The target was a DUF3297 family protein from an unclassified Polaromonas.

Target sequence: MNEATPTPTPTPFPPLPDRLSIDPRSPHHIAAVFEHDVGIRLNDKERLDVGEYCISEGWVKVPAGKTLDRKGNPLMIKLKGKVEAFYR

Starting minibinder sequence: ELHIEFENEDGDELDFSEFITEIFDSFMERNEDRLSRRTRRIIFRLFRHFYRILYLIYRLAQEYNDLDLVDEFIELTDIFLDILDEFVELVNQ

Co-folded model of the target and the binder:
Amino acid sequence: MNEATPTPTPTPFPPLPDRLSIDPRSPHHIAAVFEHDVGIRLNDKERLDVGEYCISEGWVKVPAGKTLDRKGNPLMIKLKGKVEAFYR
Amino acid sequence: ELHIEFENEDGDELDFSEFITEIFDSFMERNEDRLSRRTRRIIFRLFRHFYRILYLIYRLAQEYNDLDLVDEFIELTDIFLDILDEFVELVNQ
Repeated sequence: MNEATPTPTPTPFPPLPDRLSIDPRSPHHIAAVFEHDVGIRLNDKERLDVGEYCISEGWVKVPAGKTLDRKGNPLMIKLKGKVEAFYR
Repeated sequence: ELHIEFENEDGDELDFSEFITEIFDSFMERNEDRLSRRTRRIIFRLFRHFYRILYLIYRLAQEYNDLDLVDEFIELTDIFLDILDEFVELVNQ
């Protein structure tokens, strides 16, 4: 067996998708991504309260604080702009 | 211009008036058995004032593309709900 050139240890970091949700029931949830610390920027400013993003459509969804709709579910704010996702 | 849209969890789009109405109706429903007619009237008047204050901040955040004003809007909304929660607890002592 030839000695392999040292290869950087494969990062356990899957590529960040165009759209991602923290809700495990969402079709846009990817559990492997959430084994890491994900950061989101909107218009070049990091937000820590993002529940879902879409880069190509240019939006994030954040909870409107602790507000609830009539069914007791969180109300959301959709903010449009330039979205970037990254691992910390 | 920063576009701020509101949604319920089902993804239904809400305008600002519908957003505040959802918050108000949810609050009143959660507390229905704990509110006298007088207390409900006071809370309704407070919500009318909250609506006007929040609308101003919402409009300014959109006009100036200001994410700090979005954060202030969210924080102020939570403060109003905390005040109302404390008021309901007090009147039920």

Structures and outcomes alike were computed rather than measured, with each effect read from a comparison of predicted interfaces.

## Mutant 1

Glu9→Ala + Glu32→Arg improved predicted binding over the starting design, and this mutant became the incumbent. Binder loop residue Glu9 had sat near the like-charged target Asp23. Ala9 removed that pairing, still touched target Asn73, and hydrogen-bonded through its backbone to target Asp69. Binder position 32 made no lasting contact either way. The new loop contacts may have helped, but neither substitution was tested alone.

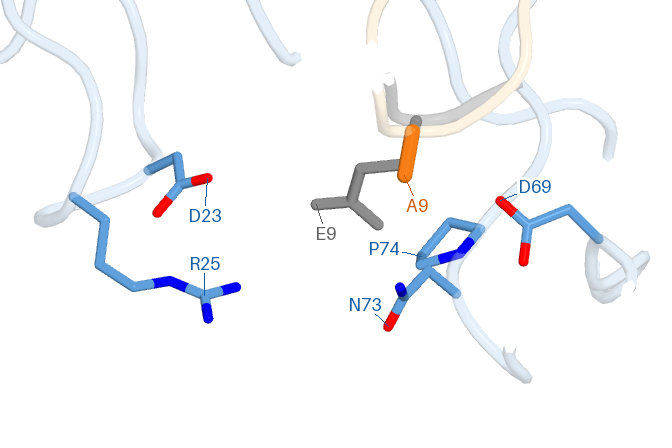
Glu9→Ala, with the old side chain gray, the new one orange, and target residues including Asp23, Asp69 and Asn73 blue. The close-ups each come from a single predicted structure, whose polar contacts are dashed; only those that persist from model to model count as bonds in the text.

## Mutant 2

Ala9→Leu + Leu81→Phe left predicted binding essentially unchanged and was not kept. Binder Leu9 reached target Pro74 but lost the backbone bond to Asp69. In binder helix 3, Leu81 had rested against target Lys66 and Thr67, whereas phenylalanine only grazed Thr67. The extra bulk brought no evident net benefit.

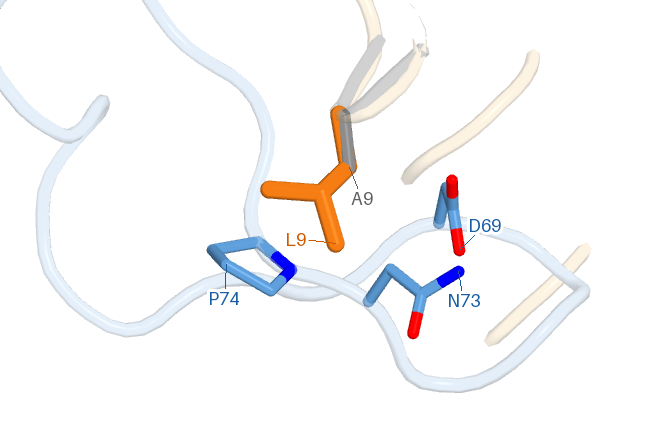
Ala9→Leu beside target Asp69, Asn73 and Pro74.

## Mutant 3

With His3→Glu + Ile4→Trp, predicted binding was about the same, and the incumbent stayed. In the binder's strand, Glu3 kept the backbone pairing with target Lys80 and added packing against it. Binder Trp4 touched target Ile77 as well as Leu79, suggesting room for a larger hydrophobic side chain.

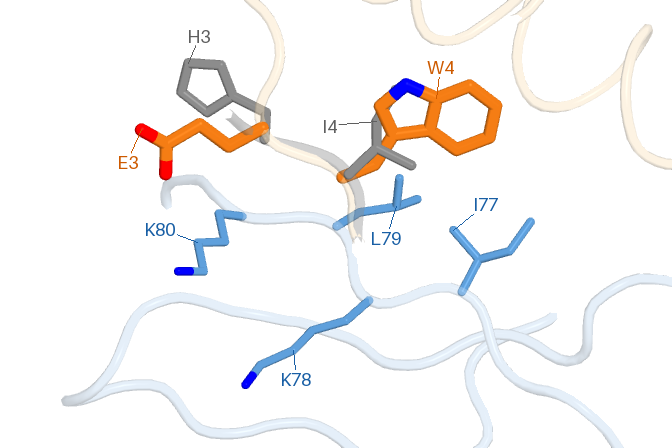
His3→Glu + Ile4→Trp along target Ile77, Lys78, Leu79 and Lys80.

## Mutant 4

Glu7→Ala + Asp10→Met was predicted to weaken binding greatly and was discarded. Binder strand residue Glu7 had formed salt bridges with target Lys61 and Lys78, and binder loop residue Asp10 with target Lys71. The mutant could not be placed reliably on the target. Removing both acids from this lysine-rich surface was a plausible cause.

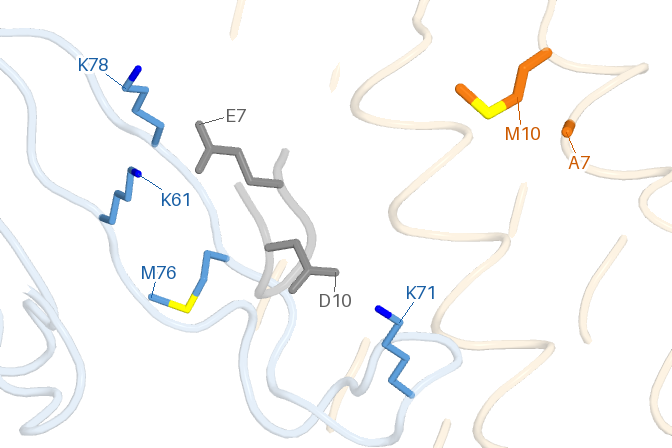
Glu7→Ala + Asp10→Met, laid onto the incumbent's pose, with target Lys61, Lys71, Met76 and Lys78.

## Mutant 5

Glu22→Tyr + Asp85→Trp sharply reduced predicted binding, so the incumbent stood. In binder helix 1, Glu22 had held target Arg70 by a salt bridge and a hydrogen bond to its backbone. Tyrosine retained only the packing against target Asp69 and Leu75. In binder helix 3, Trp85 lost the salt bridge to target Lys66. The aromatic rings apparently could not replace these charge pairs.

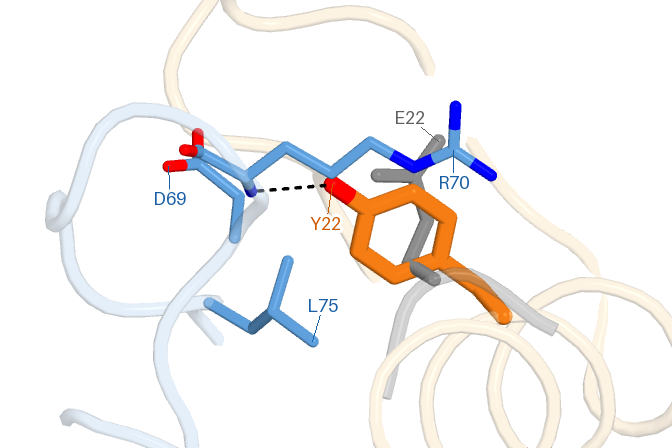
Glu22→Tyr with target Asp69, Arg70 and Leu75.

## Mutant 6

Ile4→Ala + Ser26→Ile caused a large drop in predicted binding and was set aside. Binder Ala4 no longer reached target Leu79. In binder helix 1, Ile26 traded serine's hydrogen bond to the target Asp69 backbone for packing against target Thr67, Asp69 and Leu75. Either lost strand packing or new bulk against the target loop could have been responsible.

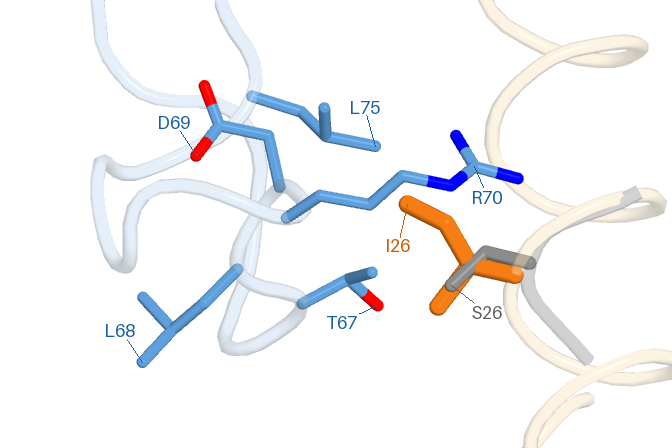
Ser26→Ile, with the old binder laid onto the new pose, near target Thr67, Leu68, Asp69 and Leu75.

## Mutant 7

Ala9→Glu + Asp78→Asn made no clear difference to predicted binding and was not adopted. The restored binder Glu9 kept the backbone bond to target Asp69 and hydrogen-bonded to target Asn73, so alanine itself seemed inessential. In binder helix 3, Asn78 preserved the hydrogen bond to the target Lys66 backbone, an interaction that needs no charge.

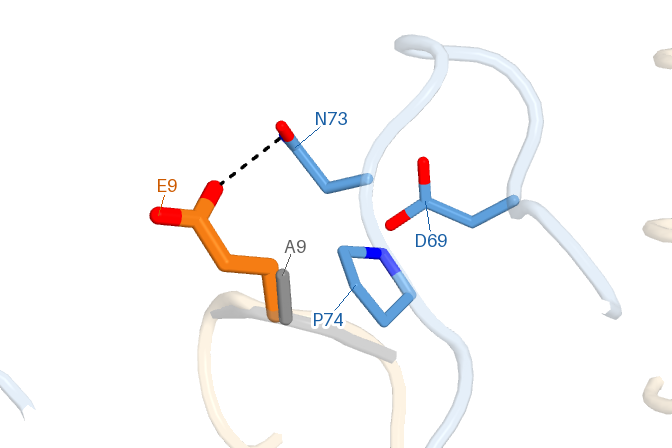
Ala9→Glu next to target Asp69, Asn73 and Pro74.

## Mutant 8

For Ile4→His + Asn8→Lys, predicted binding was much reduced, and the incumbent remained. In the binder's strand, Ile4 had touched target Leu79, and Asn8 target Asp69. No dependable pose emerged, so the new contacts were unknown. The more polar histidine may have suited Leu79 poorly, though the lysine could also have contributed.

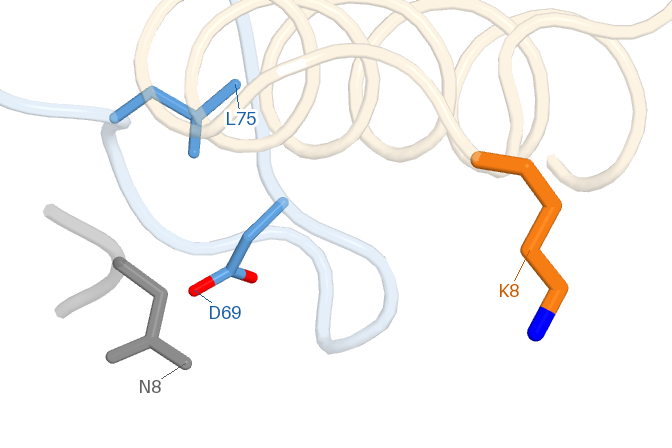
Asn8→Lys, laid onto the incumbent's pose, with target Asp69 and Leu75.

## Mutant 9

Glu22→Pro + Leu81→Phe was predicted to weaken binding and was dropped. Binder Pro22 only brushed target Arg70, which also lost its salt bridge to binder Asp25, and binder Phe81 had no stable contact. Since Phe81 had been tolerated in mutant 2, suspicion fell on proline, which removed the acid and can distort a helix.

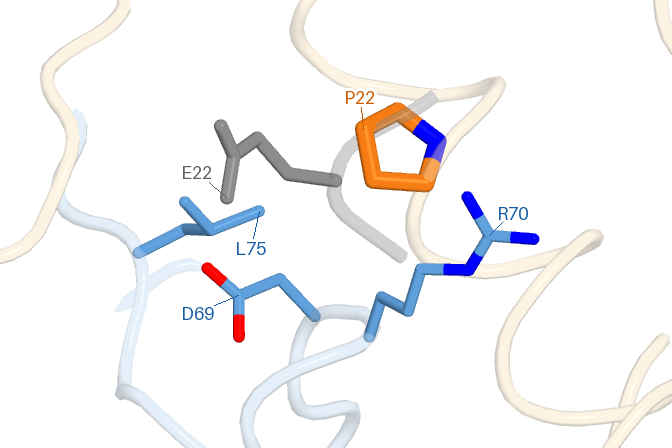
Glu22→Pro near target Asp69, Arg70 and Leu75.

## Mutant 10

Ile4→Gln + Asp25→Gln cut predicted binding severely and was not retained. Binder Ile4 had lain against target Leu79, while Asp25 in binder helix 1 had formed a salt bridge with target Arg70. The mutant's placement was too uncertain to read contacts from. A polar position 4 was again a suspect, but its effect was not isolated.

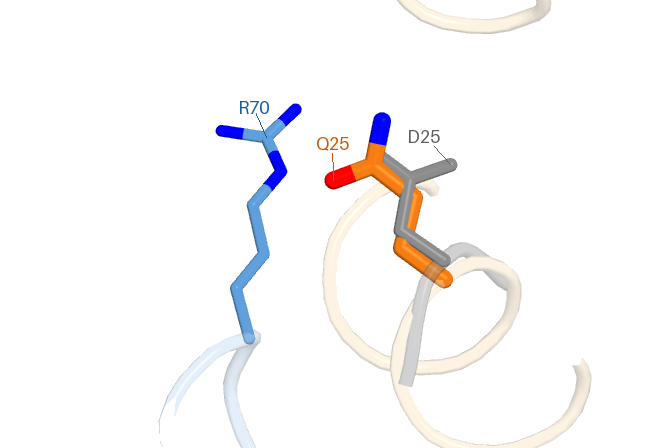
Asp25→Gln, laid onto the incumbent's pose, with target Arg70.

## Mutant 11

After Ile23→Val + Asp82→Asn, predicted binding was about level, leaving the incumbent in place. In binder helix 1, the shorter Val23 kept target Thr67 but lost Leu75. In binder helix 3, Asn82 replaced a salt bridge to target Lys66 with a hydrogen bond. These conservative substitutions seemed to preserve enough of each interaction.

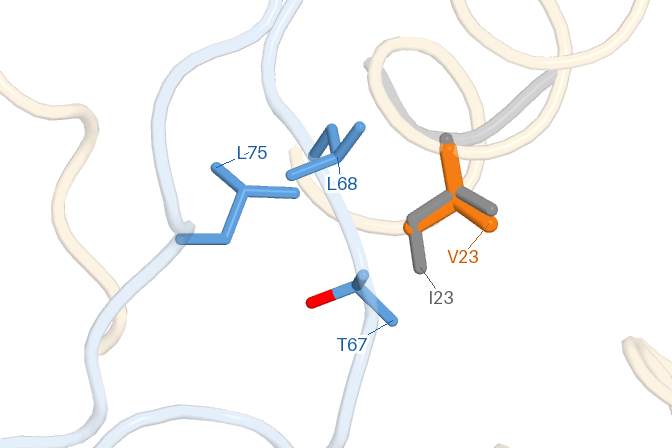
Ile23→Val with target Thr67, Leu68 and Leu75.

## Mutant 12

Asn8→Tyr + Leu81→Gln had no appreciable effect on predicted binding and was not carried forward. Binder Tyr8 touched target Leu75 in addition to Asp69, and binder Gln81 exchanged leucine's packing for a hydrogen bond to target Thr67. The binder loop gained a backbone bond with target Pro74 but lost its links to Asp69, Lys71 and Asn73. Gains and losses may have cancelled.

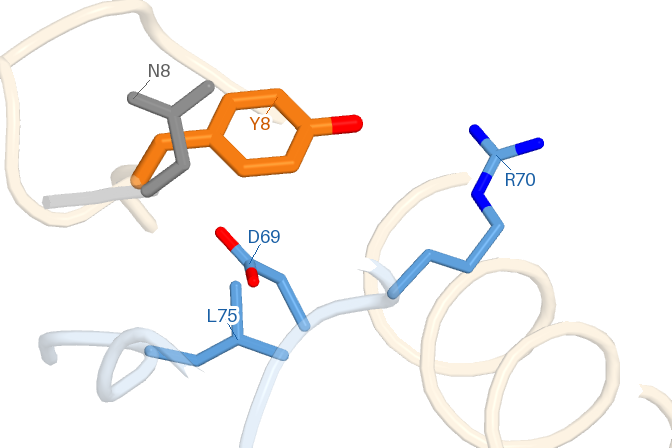
Asn8→Tyr beside target Asp69, Arg70 and Leu75.

## Mutant 13

Ala9→Thr + Asp78→Pro strongly reduced predicted binding, and the incumbent was retained. Binder Thr9 bonded through its backbone to target Pro74 instead of Asp69. Binder Pro78 lost both the contact with target Gly65 and the bond to the Lys66 backbone. Proline within helix 3 seemed the likelier cause, as position 9 had accepted varied side chains.

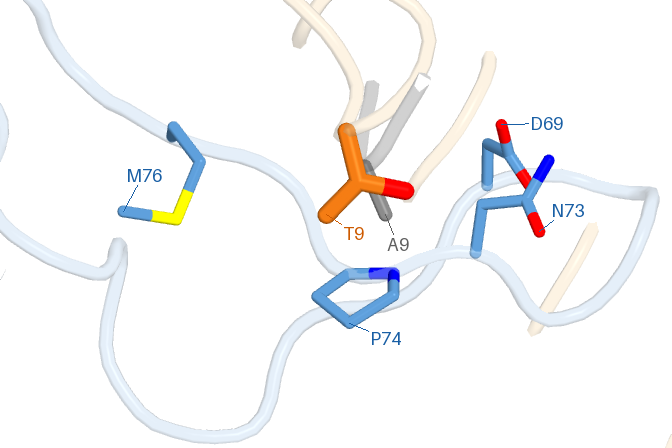
Ala9→Thr among target Asp69, Asn73, Pro74 and Met76.

## Mutant 14

His3→Thr + Asp25→Leu was predicted to strengthen binding and became the incumbent. Binder Thr3 kept the backbone pairing with target Lys80 and also leaned against that residue. Binder Leu25 stayed against target Arg70 without the salt bridge. Threonine's preference for strands and leucine's for helices may each have helped. That the bridge was dispensable here also pointed toward Ile4→Gln as the problem in mutant 10.

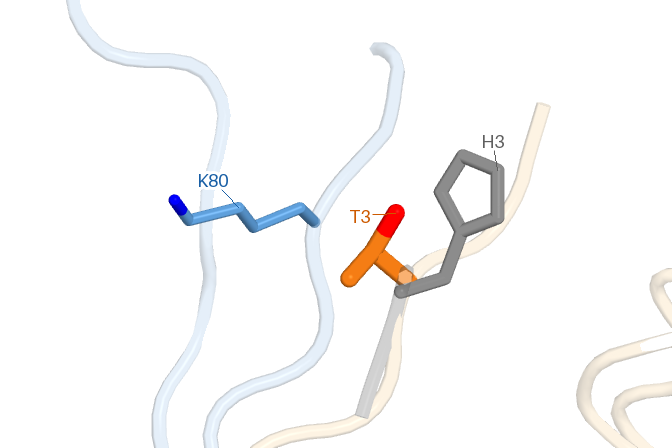
His3→Thr beside target Lys80.

## Mutant 15

With Leu67→Gln + Thr77→Leu, predicted binding improved, and both helix 3 substitutions joined the incumbent. Binder Gln67 kept leucine's contacts with target Leu42 and Lys45 while adding hydrogen bonds to the Leu42 backbone and to target Arg47. Binder Thr77 had scarcely reached target Thr67, whereas leucine settled against both Thr67 and Ala64. Each plausibly matched its surroundings better, though their shares could not be separated.

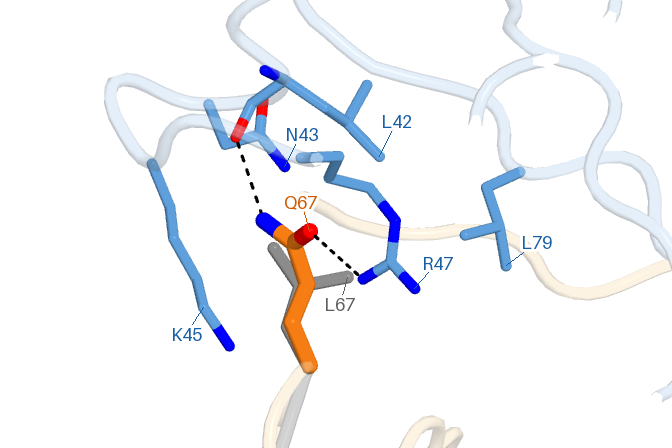
Leu67→Gln with target Leu42, Asn43, Lys45 and Arg47.

## Mutant 16

Ser26→Gly + Leu46→Ala left predicted binding much as it was and was not kept. Binder Gly26 gave up hydrogen bonds to the backbone of target Leu68 and Asp69, and only skimmed that loop. Position 46, in binder helix 2, made no persistent contact either way. Serine's bonds thus appeared dispensable, and their loss an unlikely explanation for mutant 6.

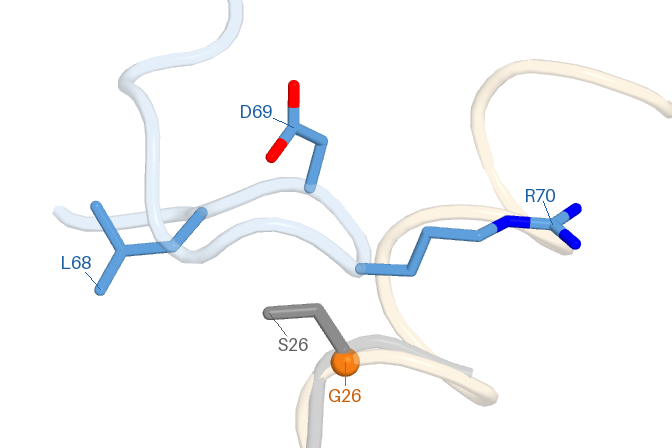
Ser26→Gly near target Leu68, Asp69 and Arg70.

## Mutant 17

Ile4→Thr + Ile23→Leu was predicted to weaken binding substantially and was discarded. Binder Leu23 still met target Thr67 and Leu75, but binder Thr4 lost target Leu79. The binder shifted, breaking its backbone pairing with target Lys78 and Lys80, which formed salt bridges with binder Asp15 and Asp12, respectively. This suggested that hydrophobic packing at position 4 held the strands together.

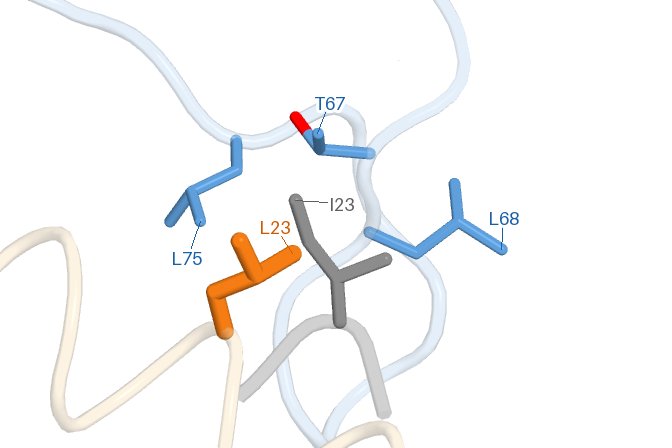
Ile23→Leu with target Thr67, Leu68 and Leu75.

## Mutant 18

Glu7→Leu + Ser17→Glu produced no clear change in predicted binding, so the incumbent stood. Binder Leu7 kept the backbone bond with target Met76 and lay along target Lys61 and Lys78 in place of the salt bridges. Position 17, in binder helix 1, had no regular partner before or after. Packing against the lysines' hydrocarbon stems may have offset the lost charge, which alanine in mutant 4 could hardly have done.

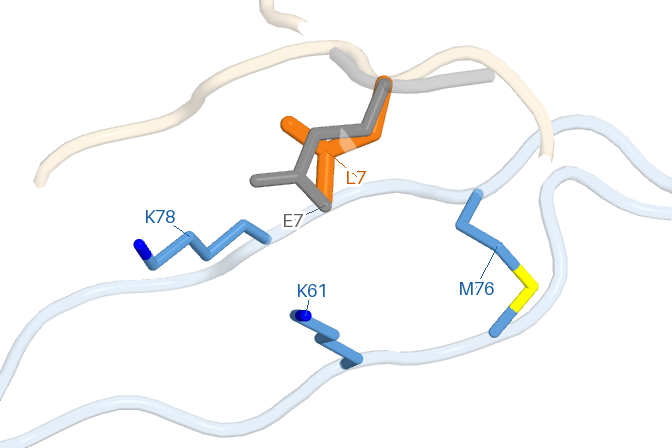
Glu7→Leu with target Lys61, Met76 and Lys78.

## The resulting design

Mutant 15 was the best overall, with predicted binding greatly improved over the start. It carried His3→Thr + Glu9→Ala + Asp25→Leu + Glu32→Arg + Leu67→Gln + Thr77→Leu.

Its sequence: ELTIEFENADGDELDFSEFITEIFLSFMERNRDRLSRRTRRIIFRLFRHFYRILYLIYRLAQEYNDQDLVDEFIELLDIFLDILDEFVELVNQ

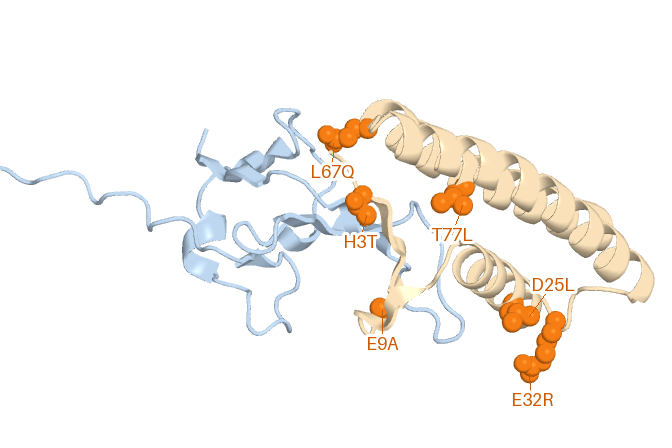
The whole final complex, with the target pale blue, the binder pale orange, and side chains that differ from the start as orange spheres.

## What the predictions favored

The predictions favored a binder strand paired through the backbones of positions 3, 5 and 7 with target Lys80, Lys78 and Met76. Binder position 4 appeared to need a sizeable hydrophobic side chain against target Leu79, such as isoleucine or tryptophan. Binder position 7 accepted glutamate or leucine.

Along the binder's helices, the best model placed hydrophobic residues at 19, 23, 70, 73, 74 and 77 over target Ala64, Thr67, Leu75, Ile77 and Leu79. Around these, binder Glu22 held target Arg70, binder Gln67 bonded to target Leu42 and Arg47, and aspartate or asparagine at binder 78 and 82 engaged target Lys66. Acids generally suited this basic surface, although leucine served at binder 25.

The predictions argued against small or polar residues at binder position 4, proline in the contacting helices, and removing acids in pairs at 7 and 10 or at 22 and 85. Because every mutant carried two substitutions, these preferences for individual positions remained inferences.